Scientist: The site on glutathione S-transferase U19 mixes aromatic side chains with many lysines and arginines. A binder has to cover greasy surfaces while accommodating the positive charges beside them. How might an 87-residue minibinder manage that?

The target sequence is: MANEVILLDFWPSMFGMRTRIALREKGVEFEYREEDLRNKSPLLLQMNPIHKKIPVLIHNGKPVNESIIQVQYIDEVWSHKNPILPSDPYLRAQARFWADFIDKKLYDAQRKVWATKGEEQEAGKKDFIEILKTLESELGDKPYFSGDDFGYVDIALIGFYTWFPAYEKFANFSIESEVPKLIAWVKKCLQRESVAKSLPDPEKVTEFVSELRKKFVPE

The starting binder is: SKRVLKDAEEIREMVRKVVKNNFKDDKKAKGDDDDSDDVDESEYDDEQKELLRLTDDFVDGIAKNGEPTAKQRNDASKAYMDYFIER

Colleague: We can compare replacements, each made on the current lead, the best design so far. All structures and binding outcomes here are computational estimates, and none has been measured.

Scientist: In binder helix 3, Y80 rests against the target's L212, K215 and F216. What does Y80L do?

Colleague: Predicted affinity decreases, so Y80 stays. Leucine reaches only F216, and elsewhere a salt bridge to target K52 and a contact with target F15 disappear. The broad tyrosine ring probably spans this patch better than a shorter, branched side chain.

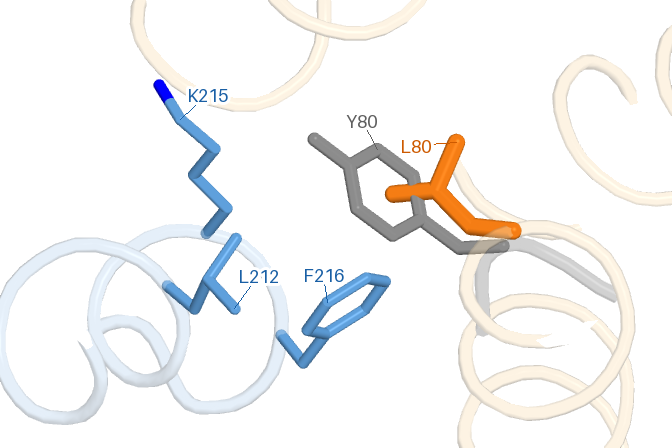
Y80L beside target L212, K215 and F216, with the old side chain gray, the new one orange and target residues blue. Here and below, any dashes link polar atoms that lie close in one sampled model; the text counts only contacts that most of the models share.

Scientist: Binder E47, in helix 2, forms a salt bridge with target K53, while I85, in helix 3, touches target F10 and F208. How does E47A/I85L fare?

Colleague: Predicted affinity is about the same, and neither replacement is kept. A47 has no steady partner, L85 retains only F10, and binder N74 gains contact with target E120. The salt bridge seems dispensable, although paired replacements can mask each other's effects.

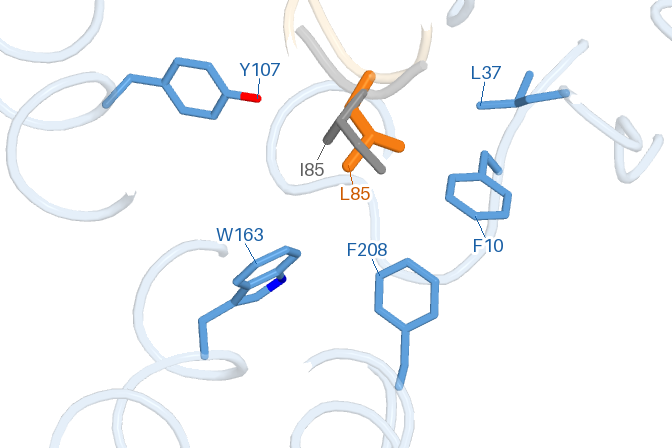
I85L with target F10, L37, Y107, W163 and F208.

Scientist: What about M81L? That helix 3 methionine lies against target R111, W114 and W163.

Colleague: By the model, the design is about as likely to bind, and M81 stays. Leucine keeps R111 and W114 but loses W163, suggesting that a shorter hydrophobic side chain does most of the same work.

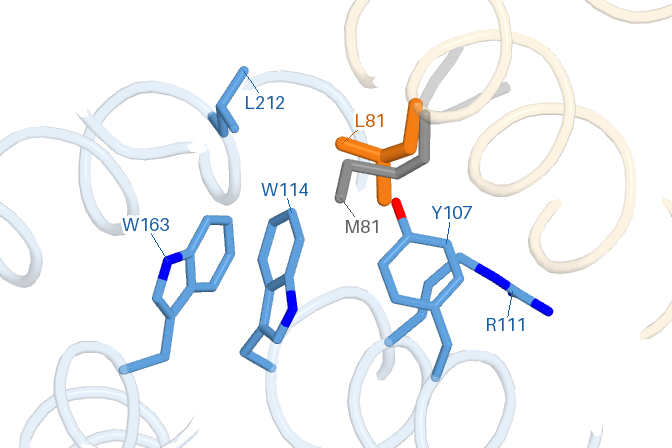
M81L among target Y107, R111, W114, W163 and L212.

Scientist: E86, in the binder's C-terminal tail, touches target F15 and Y107. What happens with E86G?

Colleague: Predicted affinity increases greatly, and this becomes the current lead. Glycine only grazes target F15, K53 and I54, but its neighbours gain hydrogen bonds: binder D82 to target Y107, and the backbone of binder I85 to target S13. Removing the side chain, or making the backbone more flexible, probably lets the tail settle into the site.

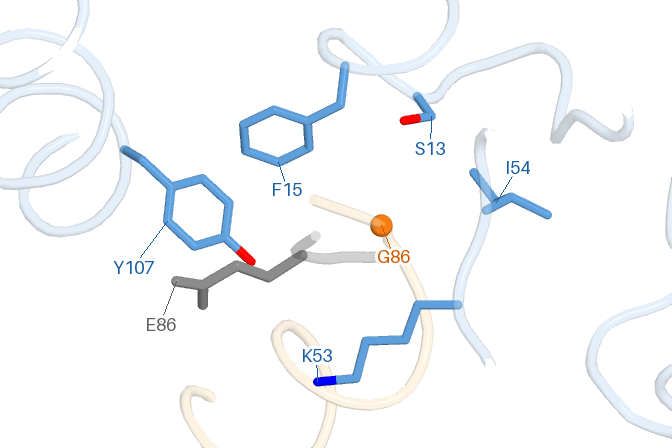
E86G with target S13, F15, K53, I54 and Y107.

Scientist: At the tail's tip, binder R87 now touches target H51 and the like-charged K53, forms a salt bridge with target E66, and hydrogen-bonds through its backbone to target I54 and S67. What does R87M give?

Colleague: A design less likely to bind, by the model, so R87 remains. Methionine meets target F15 and keeps backbone bonds to I54 and S67, but the salt bridge goes, as does binder D82's bond to target Y107. Hydrophobic contact apparently cannot repay those polar losses.

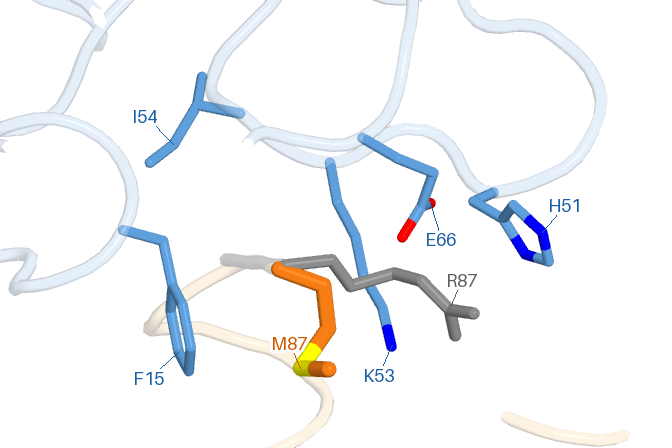
R87M near target F15, H51, K53, I54 and E66.

Scientist: In binder helix 2, F58 leans on target F216. How does F58Y compare?

Colleague: Predicted affinity holds roughly steady, and F58 stays. Tyrosine preserves the ring contact and adds hydrogen bonds to the backbone of target K215 and F216. These may simply replace bonds to water, leaving little net gain.

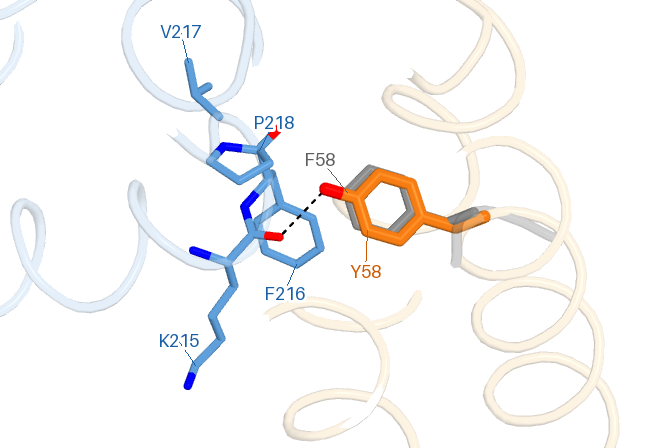
F58Y beside target K215, F216, V217 and P218.

Scientist: Back at binder R87, what about R87D, reversing the charge that pairs with target E66?

Colleague: Predicted affinity decreases, and arginine is retained. Aspartate hydrogen-bonds to target S67 but sits near the acidic target residues E66 and D103, and binder D82 again loses its bond to target Y107. Both trials here suggest that this spot prefers a positive side chain, despite the nearby lysine.

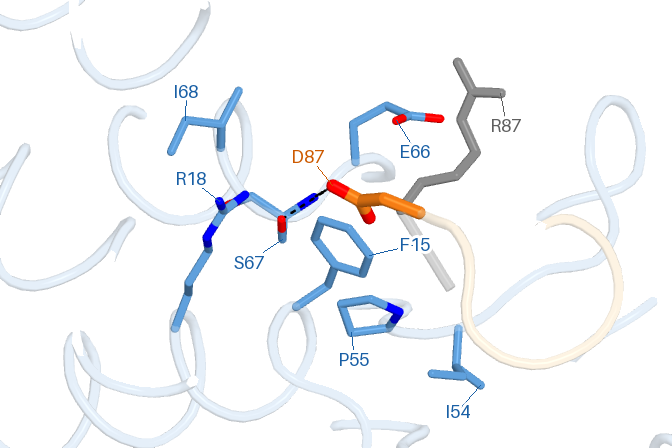
R87D with target F15, R18, I54, P55, E66, S67 and I68.

Scientist: D26, in binder helix 1, makes a salt bridge with target K52. What follows from D26Y?

Colleague: There is little change in predicted affinity, so the current lead keeps D26. Tyrosine lies against target L45 and K52, and binder K30 no longer sits close to that like-charged lysine. Added packing and reduced repulsion may balance the lost salt bridge.

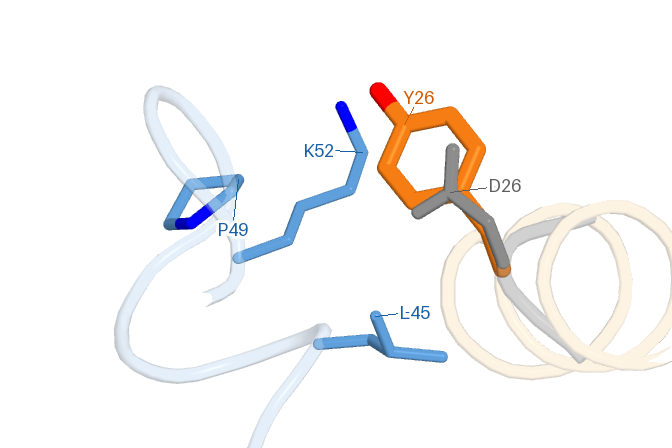
D26Y near target L45, P49 and K52.

Scientist: Its neighbour, binder D25, only brushes target N39, K40 and L45. What does D25N do?

Colleague: It makes the design more likely to bind, by the model, and joins E86G in the current lead. Asparagine hydrogen-bonds to N39 and the backbone of K40, while binder F84 gains contact with target R38. The amide is about the same size as a carboxylate but can donate hydrogen bonds, which probably explains the gain.

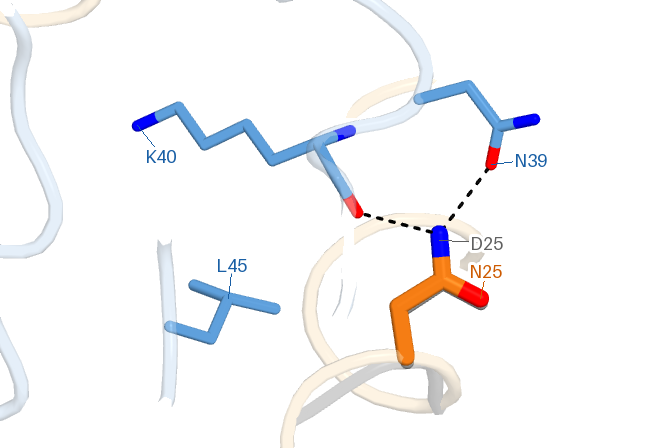
D25N beside target N39, K40 and L45.

Scientist: In the binder's tail, G86 makes only faint contact with target S13, F15, K53 and I54. How does G86W fare?

Colleague: Predicted affinity decreases, and glycine stays. For all its size, tryptophan merely skims target F15, K53, I54 and P55. Both hydrogen bonds that accompany glycine, to target Y107 and S13, disappear, and binder M81 loses target W163. As with glutamate, a side chain here seems to stop the neighbouring residues from seating well.

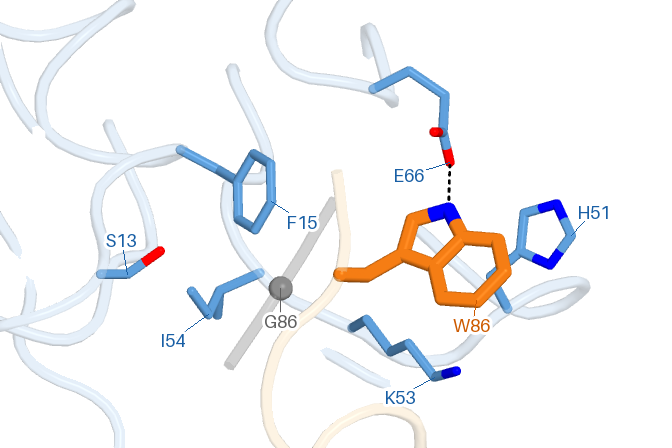
G86W with target S13, F15, H51, K53, I54 and E66.

Scientist: Binder N25 has its bonds to target N39 and K40, and N74, in helix 3, hydrogen-bonds to target R111. What comes of N25Y/N74V?

Colleague: A large decrease in predicted affinity, so both asparagines remain. Y25 rests on target L45 and V74 on target E120, with the old hydrogen bonds gone. Binder N22 also loses its bond to target L37, and binder A29 its hold on target Q46. The loss of so much polar contact is a likely cause, but this trial cannot divide the blame between the replacements.

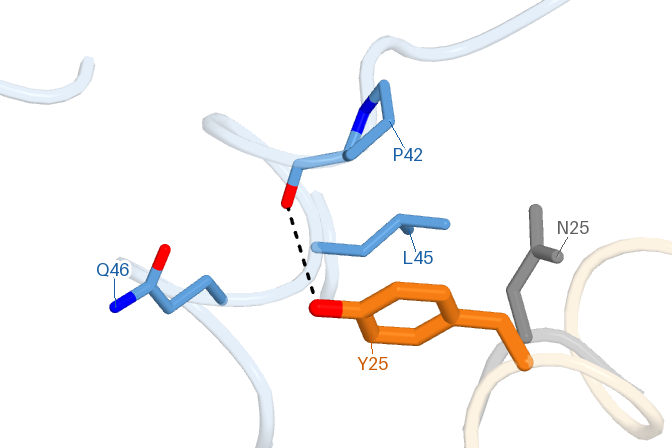
N25Y near target P42, L45 and Q46, with the old binder laid onto the new pose.

Scientist: Early in binder helix 1, D7 has no steady target contact, and I11 touches target K215. What about D7I/I11L?

Colleague: Predicted affinity increases, and both replacements enter the current lead. I7 meets target P218, while L11 reaches target F216 as well as K215. Together they probably extend the hydrophobic face covering the target's C-terminal stretch, though neither can be credited alone.

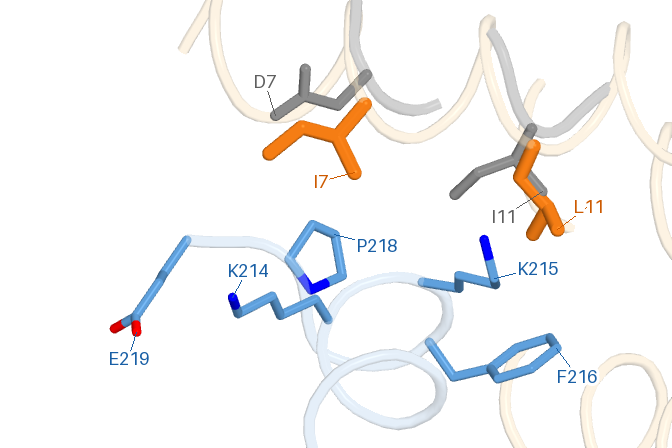
D7I/I11L beside target K214, K215, F216, P218 and E219.

Scientist: E67, in a binder loop, forms a salt bridge with target K117. What is the effect of E67F?

Colleague: The design is about as likely to bind, by the model, and E67 stays. Phenylalanine finds no lasting contact with the target. The salt bridge apparently contributes little, perhaps because water competes for both charges.

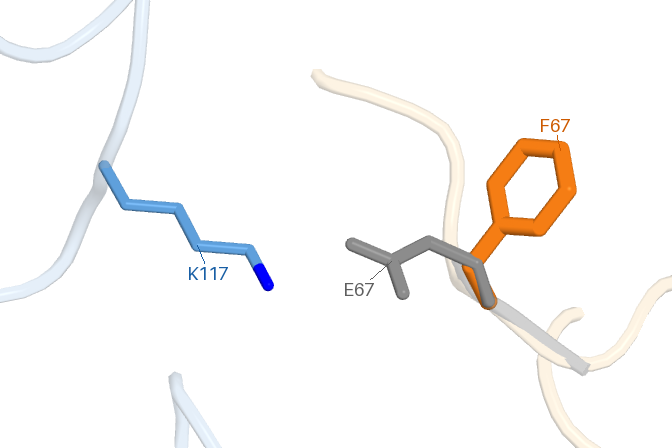
E67F with target K117.

Scientist: In helix 1, binder N22 touches target K40 and hydrogen-bonds to the target backbone at L37 and K40. How does N22E compare?

Colleague: Predicted affinity is essentially unchanged, so N22 is retained. Glutamate trades those bonds for a salt bridge with K40 and contact with target L45 and K52. Binder M14 and N21 also pick up contacts with target R38. The two arrangements seem to be worth about the same.

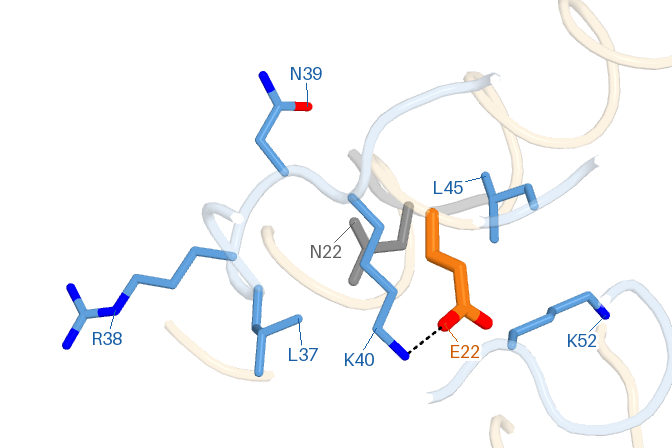
N22E among target L37, R38, N39, K40, L45 and K52.

Scientist: And N74D, at the helix 3 asparagine that hydrogen-bonds to target R111?

Colleague: That leaves predicted affinity about level, and it is not carried forward. Aspartate forms a salt bridge with R111, and binder A70 and R73 gain contacts with target E120. Either polar side chain appears to suit the arginine, and the extra contacts bring no clear benefit.

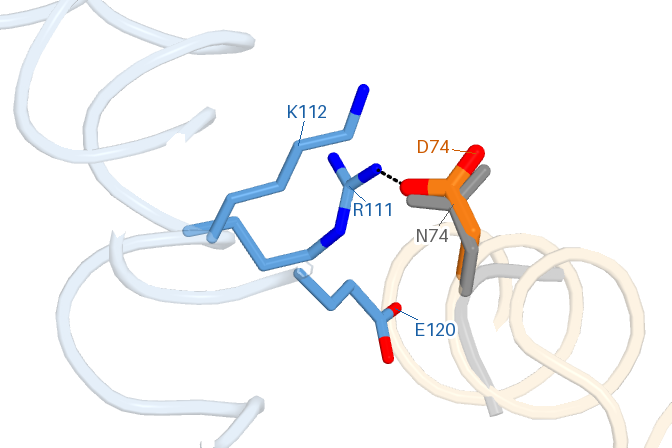
N74D near target R111, K112 and E120.

Scientist: Binder A76, also in helix 3, sits against target F216. What does A76V give?

Colleague: No appreciable change in predicted affinity, so alanine stays. Valine touches the same ring and gains no new partner, which may be why its bulk adds nothing. Binder D82 loses its bond to target Y107, so that bond alone probably does not explain the outcomes in the tail.

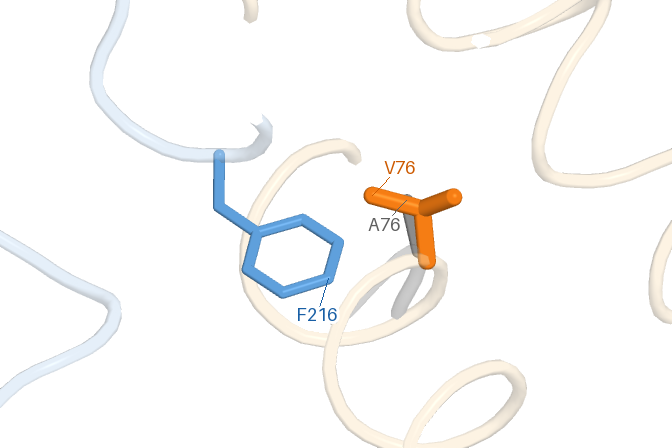
A76V beside target F216.

Scientist: Which design ranks best overall?

Colleague: The one carrying D7I/I11L/D25N/E86G. By the model, it is far more likely to bind than the start, and its interface is predicted with confidence.

Its sequence is: SKRVLKIAEELREMVRKVVKNNFKNDKKAKGDDDDSDDVDESEYDDEQKELLRLTDDFVDGIAKNGEPTAKQRNDASKAYMDYFIGR

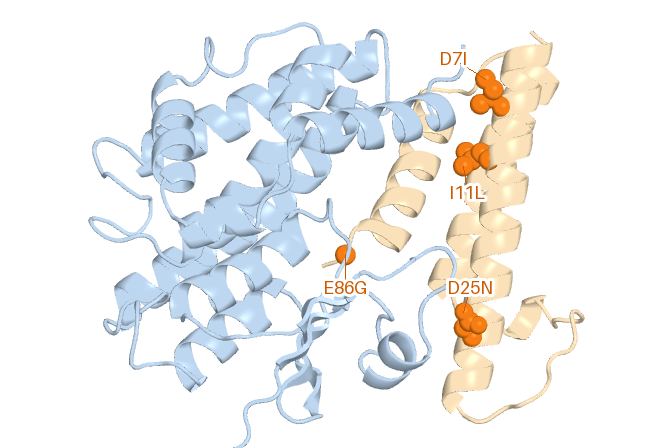
The whole final complex, with the target pale blue, the binder pale orange and the side chains that differ from the start as orange spheres.

Scientist: So what does this target want from a binder?

Colleague: The predictions favor a closely seated tail, with glycine at binder position 86 and arginine at 87 to pair with target E66. They favor hydrophobic cover for the target's stretch from L212 to P218, through a broad ring at binder position 80 and aliphatic side chains at 7 and 11, tested only together. Hydrophobic residues at 81 and 85 meet the target's aromatics, and leucine seems tolerated at either. Position 25 does best with a neutral amide that bonds to target N39 and K40, while 74 accepts asparagine or aspartate opposite target R111.

They argue against glutamate or tryptophan at binder position 86, methionine or aspartate at 87, shrinking 80 to leucine, and giving up the polar contacts at 25 and 74 together. Individual salt bridges to the target's lysines seem to matter little, so a good fit of shape and hydrogen bonding is expected to count for more than matching every positive charge.